Changes to a nanobody against an archaeal diphosphokinase

The target was 2-amino-4-hydroxy-6-hydroxymethyldihydropteridine diphosphokinase from Archaea.

Target sequence: MNFAIISLGSNIEPEKNIRKSKAILSAEFRVLRETVPVKTKPMEFKQQPDFINMAILVETRKTLQELNKKLKETEKLLGRIKTENKAGPRTIDLDAVVWNLELKDRHVLEWPFLKASVKELLPELLNKTGKQAPNWAKQI

Starting nanobody, numbered sequentially along the chain: QVQLQESGGGLVQAGGSLRLSCAASGSVFSDDFMGWYRQAPGKQREFVAISDDKEATYAGSVKGRFTISRDNAKNTVYLQMNSLEPEDTAVYYCNVFTDYGDYWGQGTQVTVSA

Co-folded model of the target and the binder:
Amino acid sequence: MNFAIISLGSNIEPEKNIRKSKAILSAEFRVLRETVPVKTKPMEFKQQPDFINMAILVETRKTLQELNKKLKETEKLLGRIKTENKAGPRTIDLDAVVWNLELKDRHVLEWPFLKASVKELLPELLNKTGKQAPNWAKQI
Amino acid sequence: QVQLQESGGGLVQAGGSLRLSCAASGSVFSDDFMGWYRQAPGKQREFVAISDDKEATYAGSVKGRFTISRDNAKNTVYLQMNSLEPEDTAVYYCNVFTDYGDYWGQGTQVTVSA
């Protein structure tokens, strides 16, 4: 059994697209816990709408590669069309930021909204794995 | 509370068609998602199609062959399945995803023979 923390972000119809993403993902992954969605400013390309961001903790029998493939497929299903401005607005961003107890995205240590989301989910993750907090978790 | 009742499954030859129906009882709003999922023997459940009051989204493996539609007056969602292949053999589940939670039907068997 594997565990993942998945970040969800959107600034094109964000409530609808986040809700749709959860509907698609929850059919294939068991959602153990989710954070309260928050509005955030764009981090890279500032000439775009604010994001709604949240995270979910899931349980799965998939490998990390299979999970990442499903996340990419879900992004495509929600109409994520690649444009010349690849940093621009998004219907949905889905990223596995923690896999079991391994950090997969360094922004967890840097971006306040992502740090807070992972910190909120971490107690449930540690409880399910029955393991001690890893060193990166002490930095948040 | 939402209760779901599926019908329309059965045995069909490859290249054939079936129409699945799912009637919902209870409060389902037009902007709730109604959808279809399937599970083949020994495999994990997978997404097939989902719809709200404005648009439908399909898994790549069924796009162009399957059509989801809703009849809000009957509180019913349909899945028209055309050009069926043996790989479409599965138990098909109706789902409603709301702000209050997920509701699932009991499933209907679809079997596509070569």
């Amino acid at each position: 059994m594997n565990f993942a923390i998945i970040s969800l972000g959107s600034n094109i119809e964000p409530e609808k697209n986040i809700r749709k993403s959860k509907a698609i993902l929850s059919a294939e992954f068991r959602v153990l816990r989710e954070t309260v969605p928050v509005k955030t400013k764009p981090m890279e390309f500032k000439q775009q709408p604010d994001f709604i961001n949240m995270a979910i903790l899931v349980e799965t029998r998939k490998t990390l590669q299979e999970l990442n493939k499903k996340l990419k497929e879900t992004e495509k299903l929600l109409g994520r069309i690649k444009t010349e401005n690849k940093a621009g607005p998004r219907t949905i961003d889905l990223d596995a930021v923690v896999w079991n107890l391994e950090l997969k995205d360094r922004h967890v240590l840097e971006w306040p909204f992502l740090k807070a989301s992972v910190k909120e989910l971490l107690p449930e993750l540690l409880n399910k794995t029955g393991k001690q907090a890893p060193n990166w978790a002490k930095q948040i | 509370q939402v209760q779901l009742q599926e019908s329309g499954g059965g045995l069909v030859q490859a290249g054939g068609s079936l129409r699945l129906s799912c009637a919902a009882s209870g409060s389902v709003f037009s902007d709730d998602f109604m959808g279809w999922y399937r599970q083949a023997p020994g495999k994990q459940r997978e997404f097939v199609a989902i719809s709200d009051d404005k648009e439908a989204t399909y898994a790549g493996s069924v796009k162009g062959r399957f059509t989801i539609s809703r009849d809000n007056a009957k509180n019913t969602v349909y899945l028209q399945m055309n050009s069926l292949e043996p790989e479409d053999t599965a138990v098909y589940y109706c789902n409603v995803f709301t702000d209050y939670g997920d509701y699932w039907g009991q499933g209907t068997q679809v079997t596509v023979s070569a």

Every structure and binding outcome described here was predicted by computation rather than measured.

The first mutant, K54G+E55F, altered CDR2, where Lys54 grazed target Lys16 and Glu55 formed salt bridges with target Lys16 and Lys20. The pair was predicted to hurt binding severely, and no reliable pose emerged. Removing an acid from beside these lysines was a plausible cause, although glycine may also have loosened the loop.

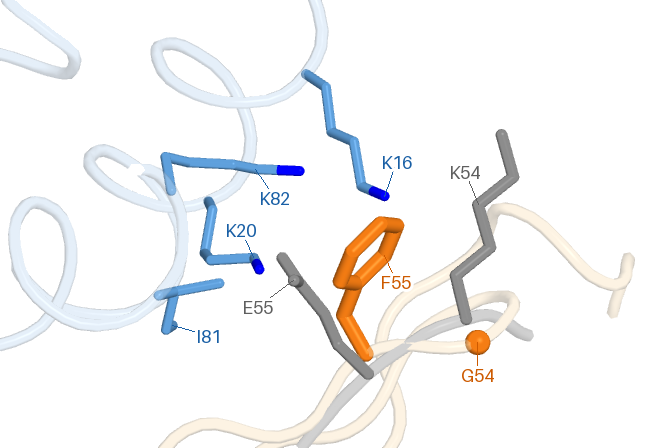
K54G+E55F near target Lys16 and Lys20, with old side chains gray, new ones orange and target residues blue. Dashes in these pictures mark polar contacts in a single prediction; the description keeps to bonds found in a majority of the models.

T57K+F97T replaced Thr57, which hydrogen-bonded to target Lys20 and touched target Leu77, and Phe97, which lay against target Arg19, Lys22 and Ala23. It was predicted to be highly detrimental relative to the parent sequence. The nanobody could not be placed with confidence, perhaps because the new lysine faced a like charge while threonine covered less of the helix.

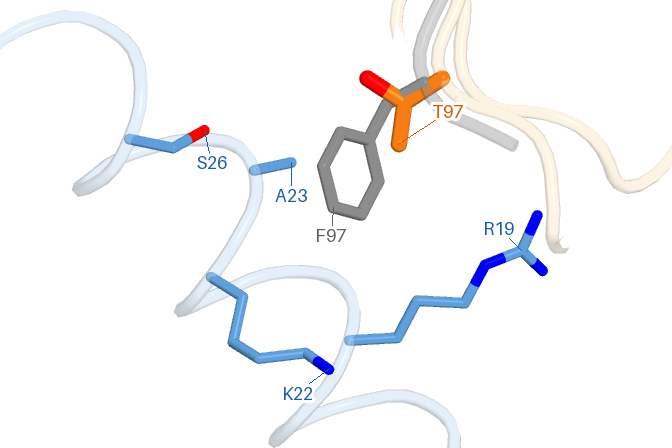
F97T overlaid on the parent pose, beside target Arg19, Lys22, Ala23 and Ser26.

E55F+T57N changed two binder residues that both reached target Lys20, one through a salt bridge and one through a hydrogen bond. Predicted affinity fell steeply, leaving no trustworthy arrangement to inspect. Suspicion rested on E55F, shared with the first mutant, though it was never tested alone.

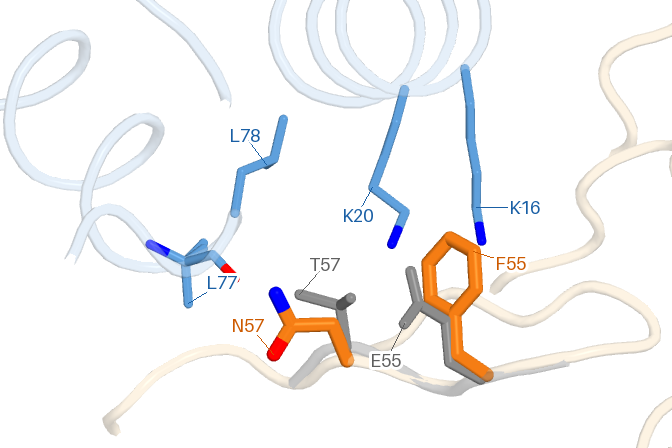
E55F+T57N overlaid on the parent pose, beside target Lys16, Lys20, Leu77 and Leu78.

F33Q+T57D exchanged the CDR1 ring resting on target Arg19 and Lys20, along with the threonine bonded to that same lysine. Much of the computed affinity was lost, and the pose became uncertain. Glutamine may have been too polar for the hydrocarbon stems of those basic side chains, but the two changes could not be separated.

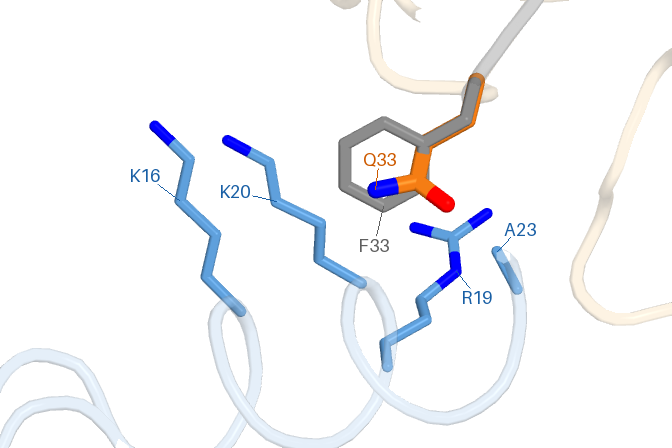
F33Q overlaid on the parent pose, beside target Lys16, Arg19, Lys20 and Ala23.

F33L+D99N replaced the same ring and also CDR3 Asp99, a salt-bridge partner of target Arg19. Modelled recognition of the target was better, and this mutant became the parent sequence. Leu33 kept the ring's contacts, while Asn99 only brushed the arginine. Binder Ile50 now met target Lys20 and Ile24, and binder Arg45 bonded to the backbone of target Ser26, as binder Thr57 and Asp102 lost their hydrogen bonds. A smaller hydrophobe may have let the surfaces settle differently, though either change could have contributed.

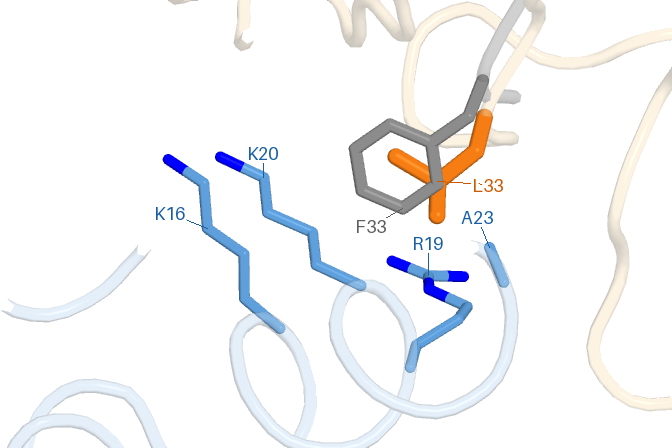
F33L beside target Lys16, Arg19, Lys20 and Ala23.

T57Y+N99W enlarged two lightly engaged residues, Thr57 near target Lys20, Leu77 and Leu78, and Asn99 near target Arg19. The changes hurt predicted binding badly. No convincing complex formed, which suggested that at least one site lacked room for a large ring.

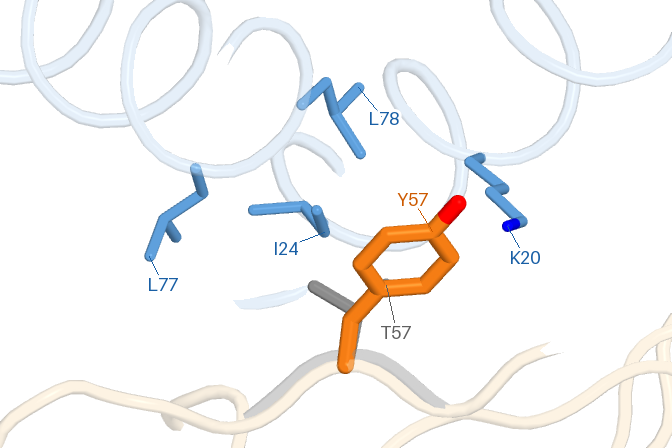
T57Y overlaid on the parent pose, beside target Lys20, Ile24, Leu77 and Leu78.

K54E reversed the charge of a CDR2 residue that had no consistent target contact. It was predicted to be roughly neutral for binding and was not kept. Glu54 formed a salt bridge with target Lys16, but sat near the like charge of target Glu13, and binder Asp52 lost its own bridge to that lysine. The gain and the costs apparently cancelled.

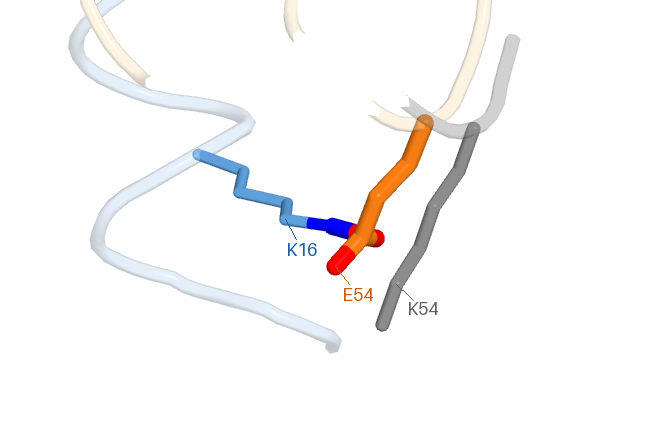
K54E beside target Lys16.

I50L+Y58I altered Ile50, which rested on target Lys20 and Ile24, and Tyr58, which skimmed target Leu77. Computed affinity stayed about level, and the parent sequence was retained. Leu50 held only the lysine contact, Ile58 remained peripheral, and binder Phe97 slipped off target Lys22. A hydrophobe of similar size seemed adequate at position 50.

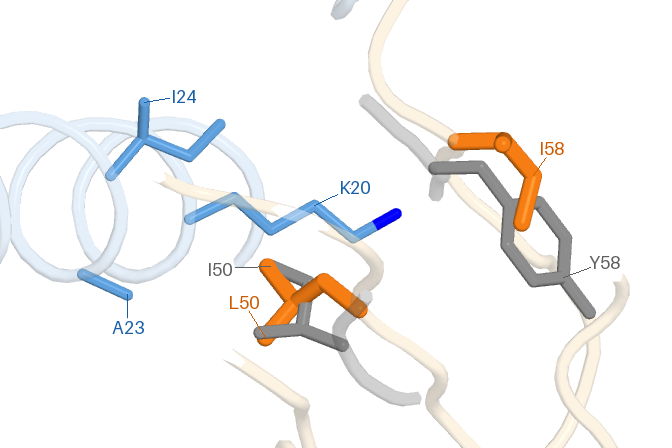
I50L+Y58I with target Lys20, Ala23 and Ile24.

D31S replaced a CDR1 residue linked to target Arg19 by a backbone hydrogen bond. Predicted affinity was neither appreciably gained nor lost, and the change was set aside. Ser31 made only glancing contact with the arginine, and binder Phe97 again left target Lys22, so neither original interaction looked essential.

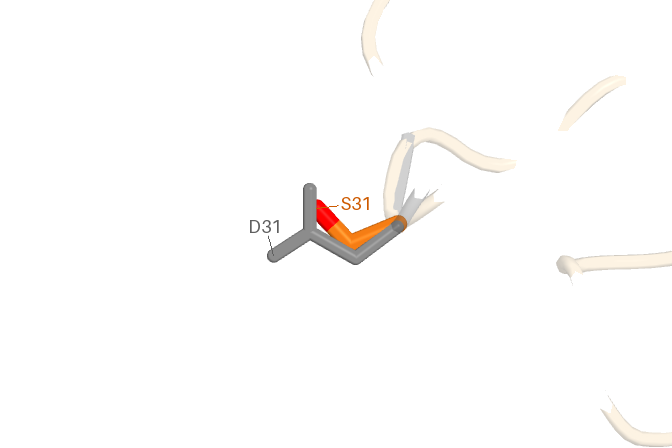
D31S in close-up, with no target residue near enough to be drawn.

D32N+F97Y changed Asp32, by now at the fringe of target Arg19, and Phe97, lying on target Lys22 and Ala23. Modelled recognition was poorer. Asn32 had no stable partner, and Tyr97 lay on target Arg19 and Ala23. Binder Thr57 regained target Leu77, but the links from binder Glu55 to target Lys16 and binder Arg45 to target Ser26 disappeared. Removing negative charge near this basic helix may have been the cost.

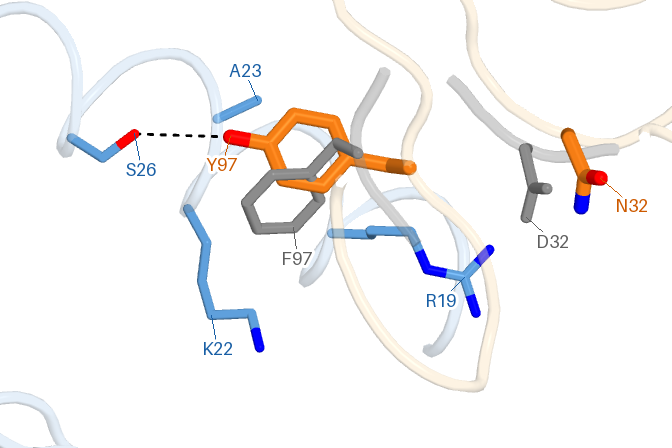
D32N+F97Y with target Arg19, Lys22, Ala23 and Ser26.

K54R+F97Y paired the same ring substitution with a change at the unengaged Lys54. The combination was about neutral for predicted binding and was not carried forward. Tyr97 covered target Arg19, Lys22 and Ala23, while Arg54 approached the like charge of target Lys16, and contacts elsewhere were both made and broken. Tyrosine thus appeared tolerable, pointing tentatively to D32N in the previous mutant.

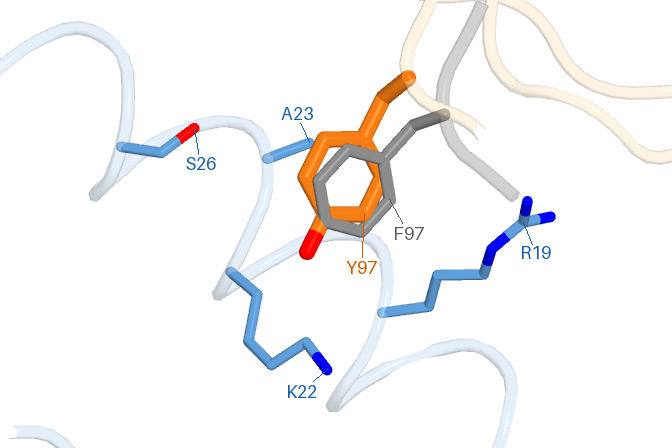
F97Y beside target Arg19, Lys22, Ala23 and Ser26.

D102N removed the charge from a CDR3 residue that had no lasting contact in the parent sequence. It was predicted to be beneficial for binding and was carried forward. Asn102 hydrogen-bonded to target Ser26, while binder Arg45 released that residue's backbone. Aspartate had reached the serine in some other models, so the amide's advantage may have been making the bond without stripping water from a charge.

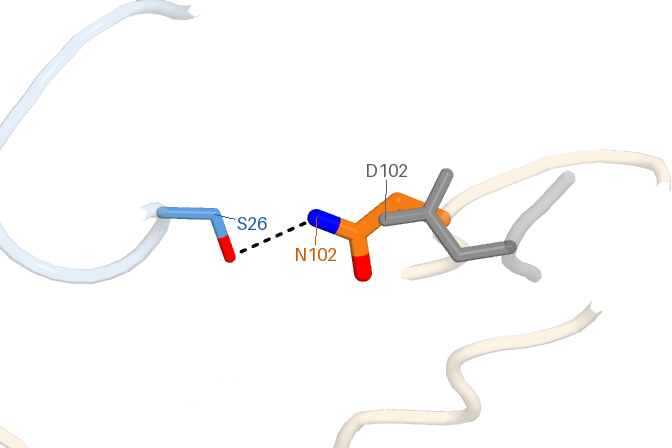
D102N beside target Ser26.

L33Y+I50R replaced the hydrophobes flanking target Lys20, with Leu33 also touching target Arg19 and Ile50 touching target Ile24. Expected affinity fell sharply against the new parent sequence, and no dependable pose was found. Arginine probably suited neither the nearby lysine nor the nonpolar surface, and tyrosine may have added crowding.

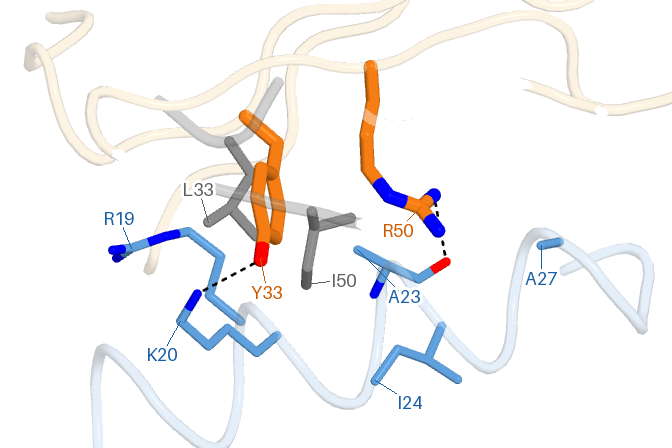
L33Y+I50R with target Arg19, Lys20, Ala23, Ile24 and Ala27.

D31N+I50V changed Asp31, with its backbone bond to target Arg19, and shortened Ile50 over target Lys20 and Ile24. Affinity was lost in the prediction. Asn31 preserved the bond, but Val50 no longer reached the target consistently, and new contacts from binder Thr57 and Trp104 did not compensate. Since position 31 had tolerated serine, the shorter valine was the likelier cause.

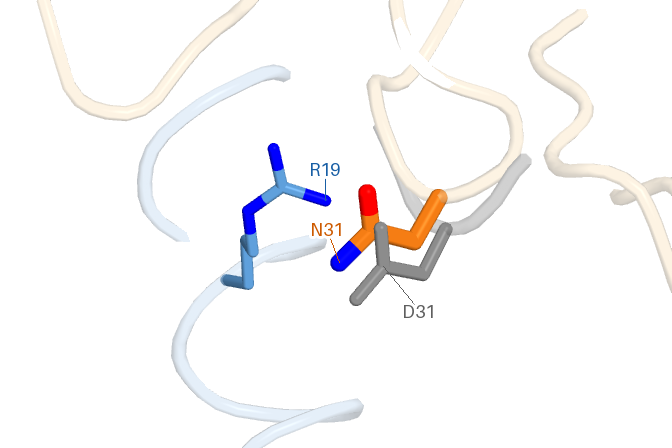
D31N beside target Arg19.

L33E+D52A put an acid where Leu33 leaned on target Arg19 and Lys20, and removed one lying loosely by target Lys16 and Lys20. Predicted recognition was far poorer, with no well-defined complex. Position 33 seemed to need nonpolar contact despite its basic neighbors, though losing Asp52 could also have mattered.

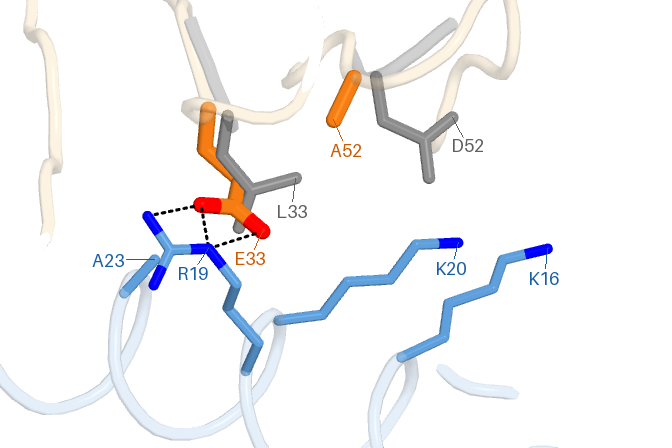
L33E+D52A with target Lys16, Arg19, Lys20 and Ala23.

L33E+D52E replaced that leucine again, this time lengthening the acid near target Lys16 and Lys20. The changes greatly hurt modelled binding, and the docking remained unresolved. Keeping the charge at position 52 offered no rescue, which strengthened the case against Glu33.

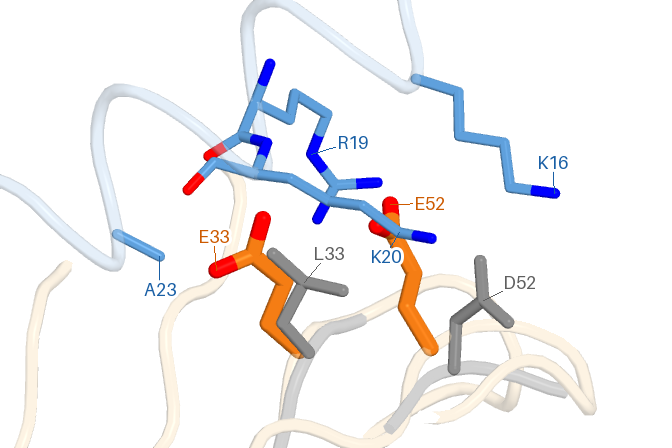
L33E+D52E overlaid on the parent pose, beside target Lys16, Arg19, Lys20 and Ala23.

E55D+T57D shortened Glu55, which bridged target Lys16 and Lys20 near target Glu13, and replaced Thr57, then resting on target Leu77. It was predicted to be beneficial, and both changes were kept. Asp55 retained the bridge to target Lys16, still close to target Glu13. Asp57 touched target Leu78 and joined binder Asp52 in salt bridges with target Lys20. Binder Ile50 left that lysine, and binder Trp104 met target Ala27. The acids seemed better distributed around the lysines, and the result implicated F33Q in the earlier F33Q+T57D mutant.

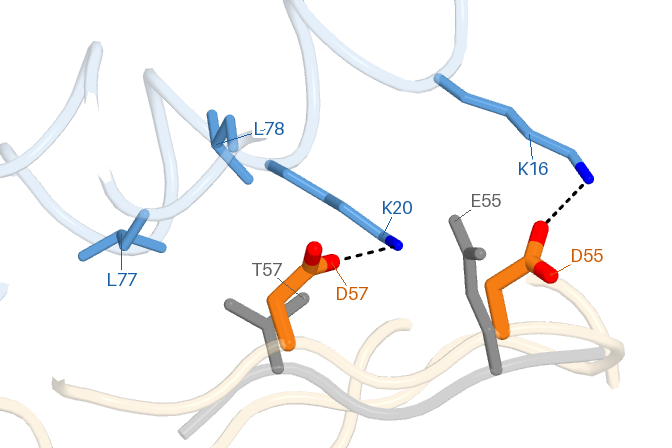
E55D+T57D beside target Lys16, Lys20, Leu77 and Leu78.

The best design therefore carried F33L+E55D+T57D+D99N+D102N. It was predicted to bind far better than the starting nanobody, with moderate confidence in the modelled interface.

Final sequence: QVQLQESGGGLVQAGGSLRLSCAASGSVFSDDLMGWYRQAPGKQREFVAISDDKDADYAGSVKGRFTISRDNAKNTVYLQMNSLEPEDTAVYYCNVFTNYGNYWGQGTQVTVSA

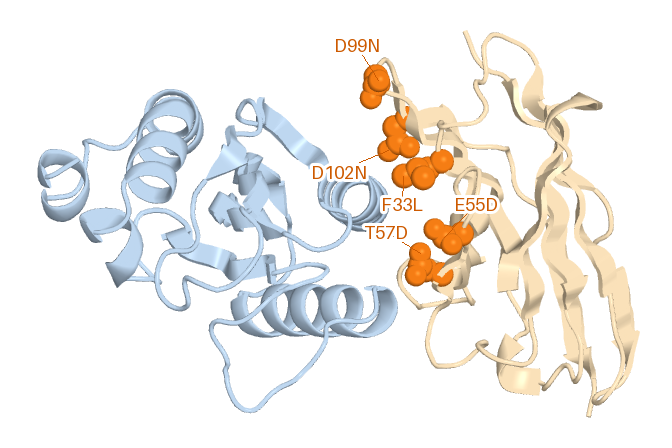
The final complex, with the target pale blue, the binder pale orange and side chains that differ from the start as orange spheres.

Overall, the predictions favored a binder that laid hydrophobic side chains along the target helix from Arg19 to Ala27 and met its positive charges with acids. On the binder, that meant leucine at 33, isoleucine or leucine at 50 and an aromatic ring at 97, supported by framework Tyr37, Phe47 and Trp104. Aspartates at binder positions 52, 55 and 57 served target Lys16 and Lys20, binder Asp32 paired with target Arg19, and a neutral amide at 102 suited target Ser26. Binder positions 31, 54 and 58 allowed some variation. Judging mostly from paired changes, the predictions disfavored polar or charged residues at 33, valine or arginine at 50, a small residue at 97, removal of the acids at 32 or 55, lysine at 57, and bulky rings at 57 and 99 together.